# Reshaping a nanobody against a bacterial DUF2470 protein

A histidine sits on a loop in a binding site otherwise built from helices. Around it lie a hydrophobic patch, acidic side chains and a pair of arginines. The site belongs to a bacterial DUF2470 domain-containing protein, and the binder is a 114-residue nanobody. All structures and outcomes here are computed, so each change in binding is a prediction and not a measurement.

Target sequence: MADPLTSAVSDRICRHMNEDHADAVLVYAKVYGGATEATAATLTGITPAAMVLDVVEATGSRSLQVSFDHELQDSEDAHQTLIAMLRSARASKA

Starting nanobody: DVQLQESGGGLVQAGGSLRLSCAASGSVDRFFDMGWWRQAPGKEREFVARILLSGGIKLADSVKGRFTISIDSAENTLALQMNRLKPEDTAVYYCFASDFGKYWGQGTQVTVSS

Residues are numbered sequentially along each chain, without an antibody numbering scheme. At the start, binder F32 in CDR1 rests against the loop histidine, target H21, along with target M17, L82, I83 and L86. CDR2 lies across target D23, A24, V27, L86 and R87, while CDR3 covers the region around target H16, D20 and H79. Each step makes one mutation in the incumbent, the best nanobody so far, and is compared with it.

## Step 1: K58Y

K58Y, in CDR2, is predicted to be harmful. The lysine only grazes target D23, and the tyrosine makes no lasting contact. Elsewhere, binder R50 loses its salt bridge to target D23, binder L52 leaves target A24, and binder D29 trades target R90 for R87 as its salt-bridge partner. Binder R30 gains contact with target H79. Removing a positive charge near an aspartate may contribute to the loss.

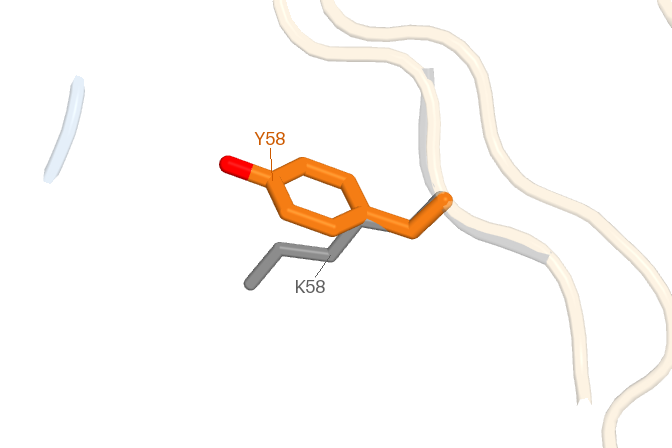
K58Y with the old binder laid onto the new pose, the old side chain gray and the new one orange; target residues, blue in these close-ups, are too distant to be drawn. Each close-up shows one of several predicted models, with close polar atoms joined by dashes; only those that persist from model to model count as bonds in the text.

## Step 2: D33G

With D33G in CDR1, predicted binding is weaker. The aspartate brushes target H21, whereas glycine has no consistent partner, and binder S54 slips away from target V27. So faint a contact explains little, but glycine may loosen the backbone next to binder F32.

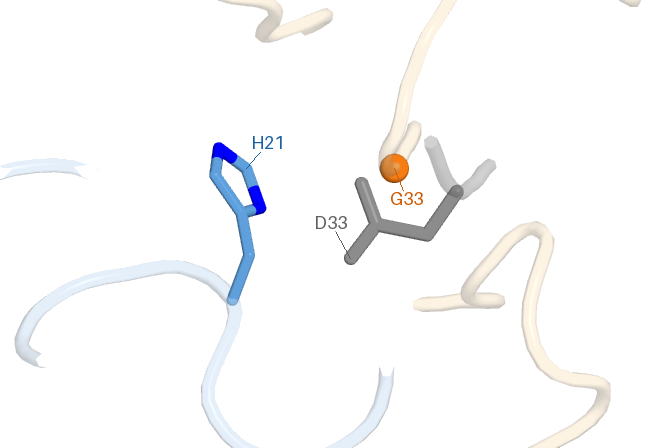
D33G beside target H21.

## Step 3: F32N

Predicted affinity falls sharply with F32N. The phenylalanine lies against target M17, H21, L82, I83 and L86, and with asparagine the nanobody can no longer be placed reliably. A small polar amide is probably a poor partner for this largely hydrophobic pocket.

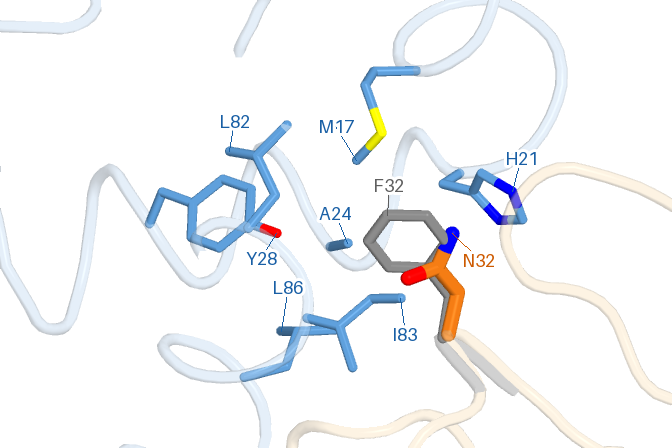
F32N laid onto the earlier design's pose, among target M17, H21, L82, I83 and L86.

## Step 4: F32K

F32K has a strongly negative predicted effect. Again, no convincing binding arrangement emerges. Lysine has a long hydrocarbon stem, but taking the ring's place would likely bury its charged tip among nonpolar target side chains.

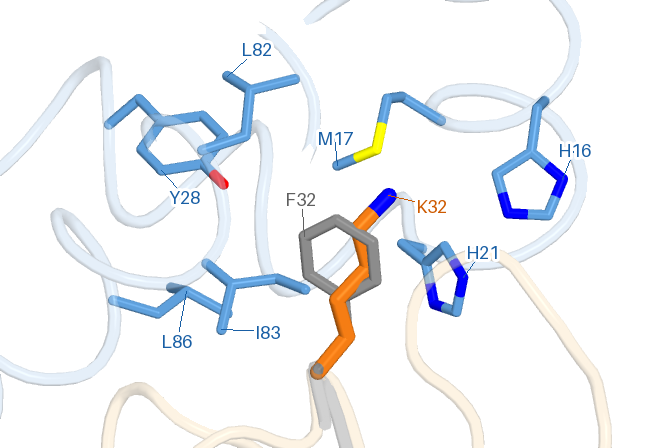
F32K laid onto the earlier design's pose, near target M17, H21, L82, I83 and L86.

## Step 5: F32W

The modelled interaction gets much weaker with F32W. Tryptophan is aromatic like phenylalanine, yet the position of the nanobody becomes uncertain, so no new contacts can be trusted. Its double ring may be too large for the space between target M17 and L86.

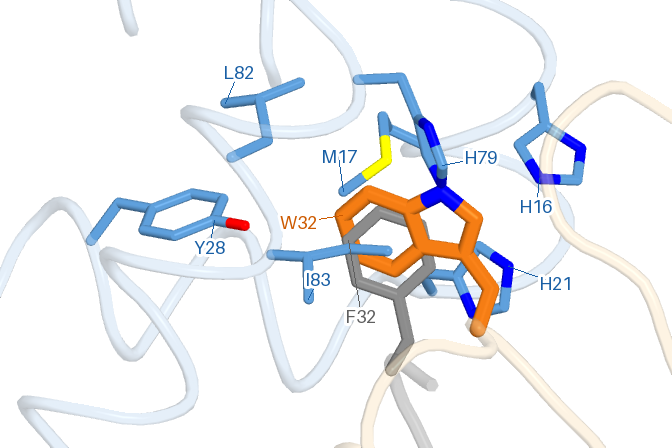
F32W with target M17, H21, H79, L82 and I83.

## Step 6: F32Y

F32Y is predicted to be very harmful. The tyrosine still meets target M17, H21, I83 and L86, and exchanges L82 for A24. In CDR2, binder L52 loses target A24 and L86, and target D23 gives up its salt bridge with binder R50 for a hydrogen bond with binder S54. The added hydroxyl seems to crowd the pocket and disturb the neighbouring loop.

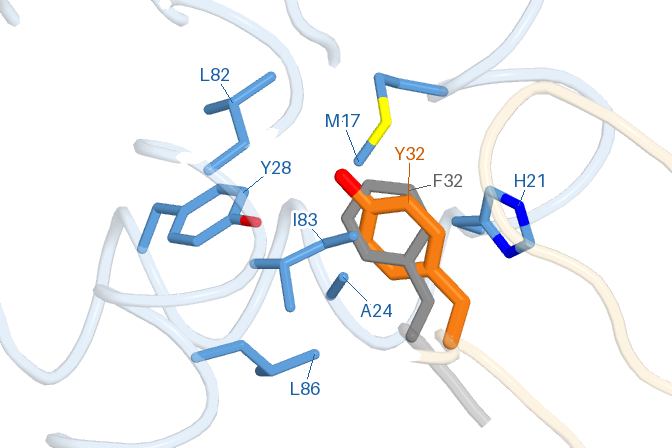
F32Y among target M17, H21, A24, I83 and L86.

## Step 7: F100T

In CDR3, F100T makes predicted binding far weaker. The phenylalanine spans target I13, H16, M17 and H79, while threonine retains only H79. The short side chain apparently cannot bridge the two helices that carry these residues.

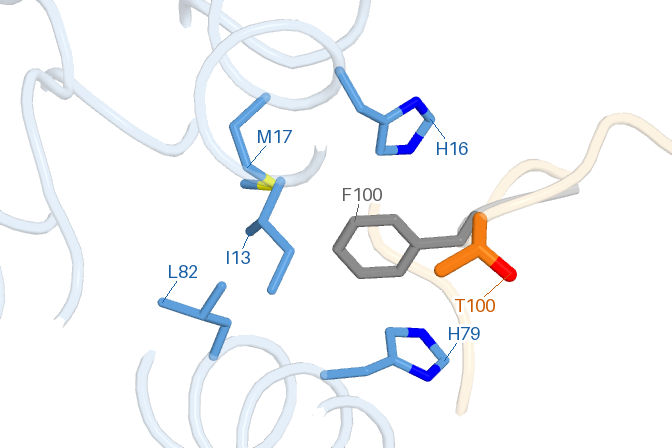
F100T with target I13, H16, M17 and H79.

## Step 8: F31L

F31L, in CDR1, brings a large drop in predicted affinity. Both side chains merely skim target I83. Binder R30 gains a salt bridge to target E76 and hydrogen bonds to target H79, while binder D29 loses its bridge to target R90 and binder S54 leaves target V27. Direct contacts do not explain so large a drop; the ring may help hold CDR1 in shape.

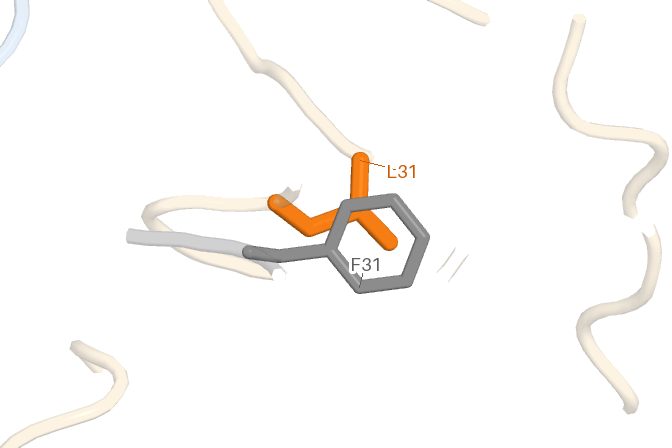
F31L, with no target residue near enough to be drawn.

## Step 9: D33S

D33S is predicted to be helpful. The aspartate's faint contact with target H21 disappears, and serine forms no regular contact in its place, so the contacts do not explain the gain. One possibility is that serine removes an unfavourable charge beside the pocket without the backbone freedom that glycine brings. The D33S nanobody becomes the incumbent.

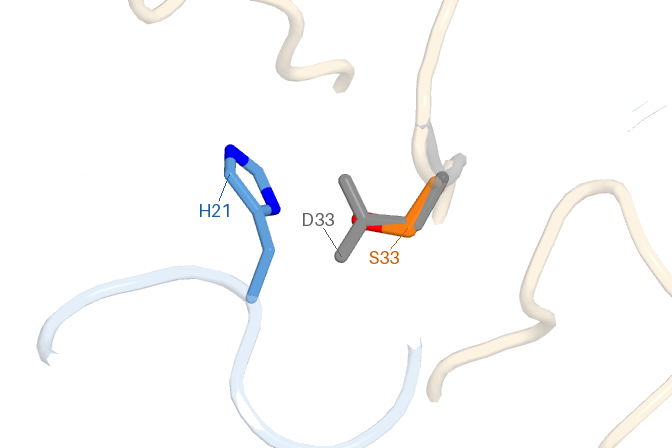
D33S beside target H21.

## Step 10: F32E

Predicted binding is much weaker with F32E. The ring's hold on target M17, H21, L82, I83 and L86 gives way to no dependable pose at all. Together with the lysine result, this suggests that the pocket tolerates neither sign of charge, since shedding water from a charged group is costly.

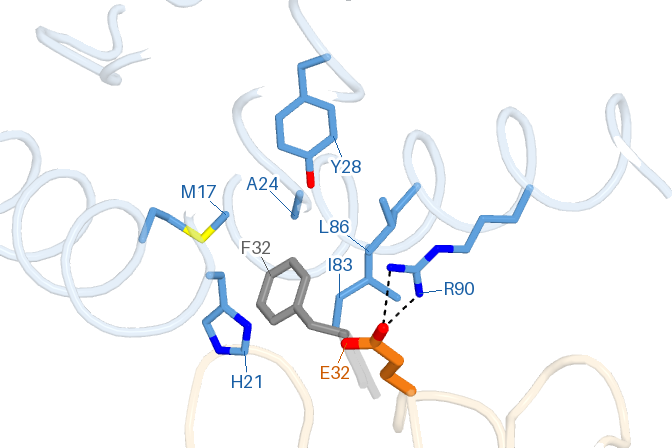
F32E near target M17, H21, I83, L86 and R90.

## Step 11: F100I

The predicted effect of F100I is strongly negative. Like threonine, isoleucine keeps target H79 but loses I13, H16 and M17. Because a nonpolar replacement loses the same partners as a polar one, the position probably needs the reach and flat face of the ring.

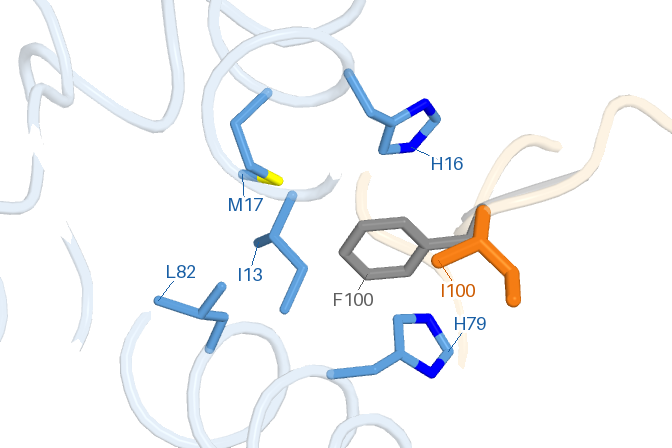
F100I with target I13, H16, M17 and H79.

## Step 12: D99E

With D99E in CDR3, predicted affinity falls. The backbone hydrogen bonds to target H16 and H21 survive, and the longer side chain now lies against target H79 and hydrogen-bonds to it. Binder S54, however, loses target V27. The new contacts do not account for the outcome, and they show that an extra hydrogen bond need not improve a design.

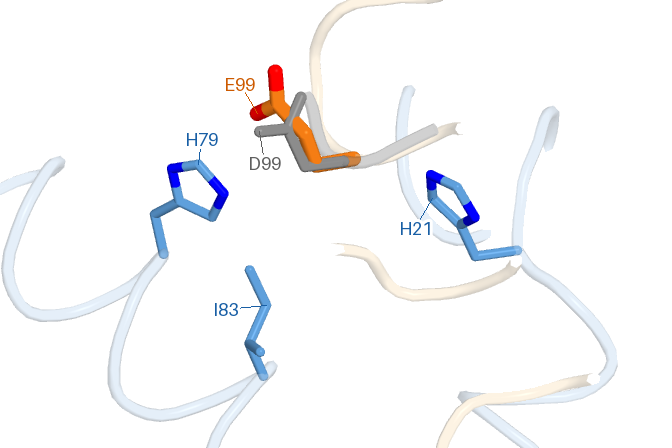
D99E with target H21, H79 and I83.

## Step 13: L52N

L52N, in CDR2, weakens the modelled interaction greatly. Leucine touches target D23, A24 and L86, whereas asparagine engages only D23, adding a hydrogen bond. Binder S54 also turns to target D23, leaving V27 and L86, and the salt bridge from binder R50 breaks. Binder R30 and L53 pick up target H79 and I83, respectively. The loop seems to trade nonpolar packing and an ion pair for hydrogen bonds that water could supply equally well.

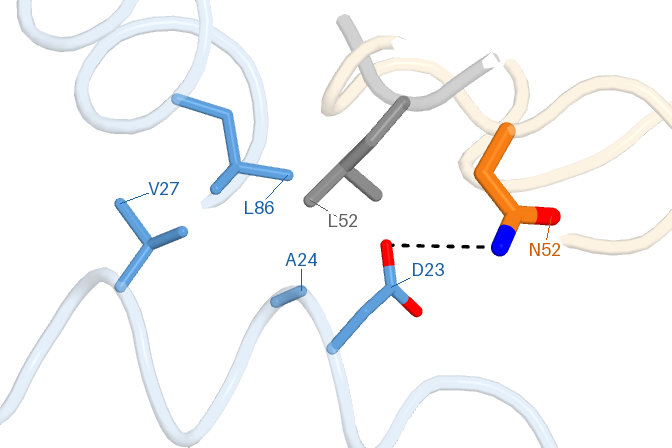
L52N with target D23, A24, V27 and L86.

## Step 14: F32I

Predicted affinity rises with F32I. Isoleucine keeps target M17, H21, I83 and L86, though it no longer reaches L82. Binder L53 and F100 both gain contact with target I83, while binder L52 loses target L86 and binder F100 loses target I13. A compact hydrophobic side chain may satisfy the pocket while letting its neighbours close around target I83. The incumbent now carries F32I/D33S.

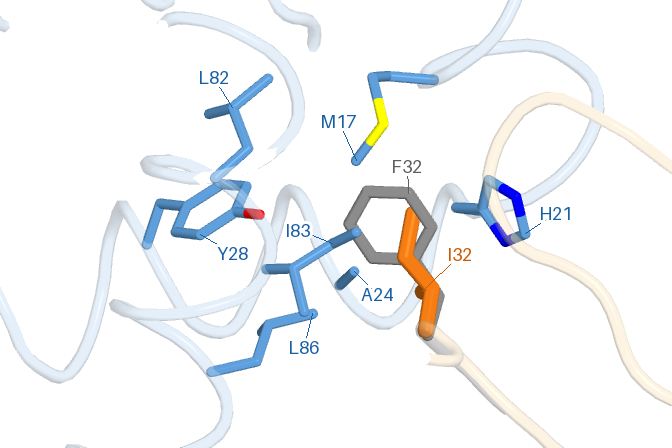
F32I among target M17, H21, L82, I83 and L86.

## Step 15: I32N

I32N is predicted to be severely harmful. Isoleucine's contacts with target M17, H21, I83 and L86 are replaced by an unreliable placement, as when asparagine replaced phenylalanine. Asparagine is not much smaller than isoleucine, so polarity is the likelier problem.

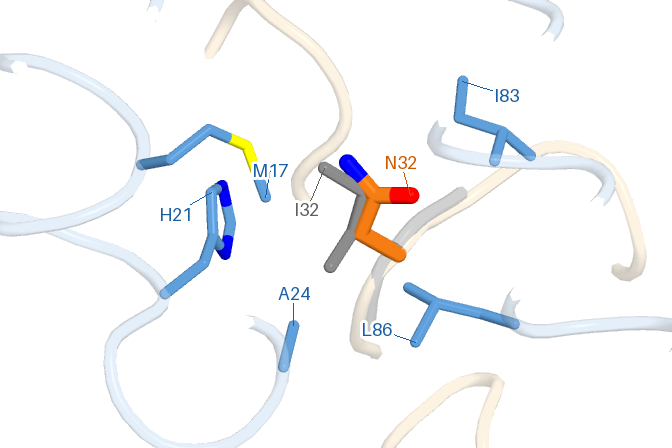
I32N laid onto the earlier design's pose, near target M17, H21, A24, I83 and L86.

## Step 16: S98R

The modelled interaction gets weaker with S98R in CDR3. Serine hydrogen-bonds to target H21. Arginine instead lies along target H21 and D20 and forms a salt bridge with D20, while binder K102 loses its own bridge to that aspartate. The mutation thus appears to replace an existing ion pair at the cost of a hydrogen bond.

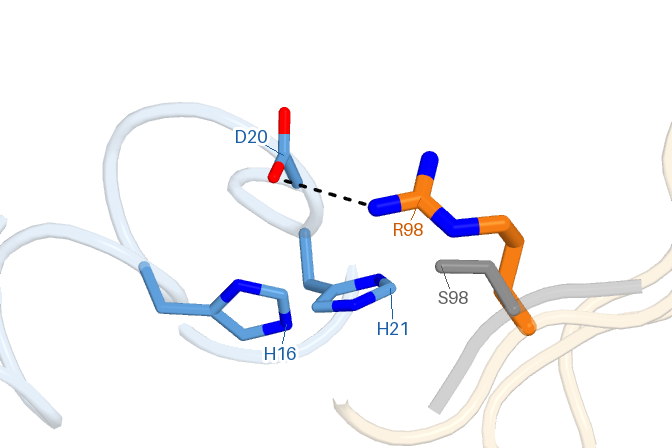
S98R with target H16, D20 and H21.

## Step 17: G55D

G55D, in CDR2, has a large negative effect on predicted binding. Glycine has no persistent target partner, and the aspartate comes to rest against target R90 without forming a salt bridge. That contact does not explain the loss. Glycine can adopt backbone angles that strain other residues, and this loop may rely on them.

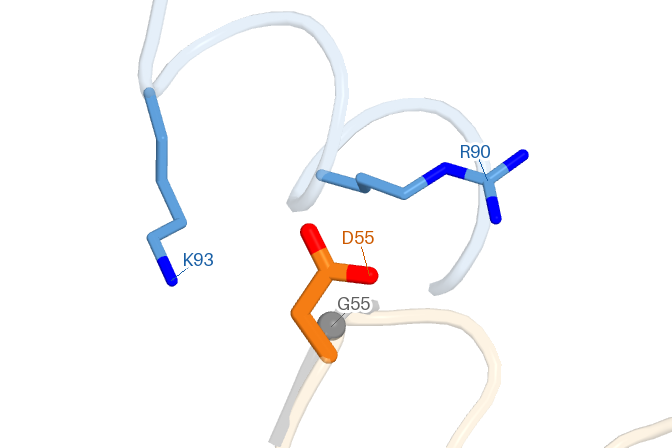
G55D near target R90 and K93.

## The resulting nanobody

The best design overall is F32I/D33S, with each mutation having improved predicted binding in its own step. Its modelled interface is confident, and its predicted binding is far stronger than that of the starting nanobody.

Final sequence: DVQLQESGGGLVQAGGSLRLSCAASGSVDRFISMGWWRQAPGKEREFVARILLSGGIKLADSVKGRFTISIDSAENTLALQMNRLKPEDTAVYYCFASDFGKYWGQGTQVTVSS

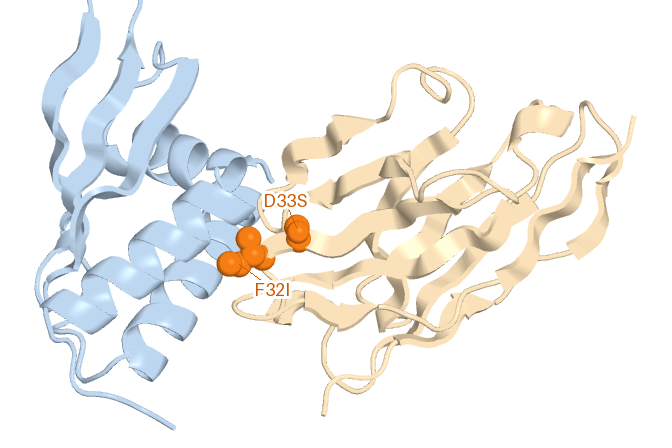
The whole final complex, with the target pale blue, the binder pale orange and the side chains changed by F32I/D33S as orange spheres.

## What this target wants from a binder

The predictions favor a nonpolar side chain of moderate size at binder position 32, facing target M17, H21, I83 and L86. Isoleucine does best among those tried, followed by phenylalanine, while polar, charged and larger aromatic residues fare far worse. At binder position 100 they favor phenylalanine over shorter branched residues, to span target H16, M17, H79 and I83. Leucine is preferred to asparagine at binder position 52, beside target D23 and A24, and binder L53 and S54 extend the packing to target V27, I83, L86 and R87.

Polar contacts surround this core. Binder S98 and the backbone of D99 hydrogen-bond to target H21, with D99 also holding target H16, and longer side chains at either position lower predicted affinity. Salt bridges join binder D29 to target R90, binder R50 to target D23 and binder K102 to target D20, although none is tested by mutating its binder residue.

Among positions with little direct contact, the predictions favor serine over aspartate or glycine at binder 33, and keeping binder F31, G55 and K58. They argue against treating such residues as free to change, and against adding polar contacts that displace existing ones.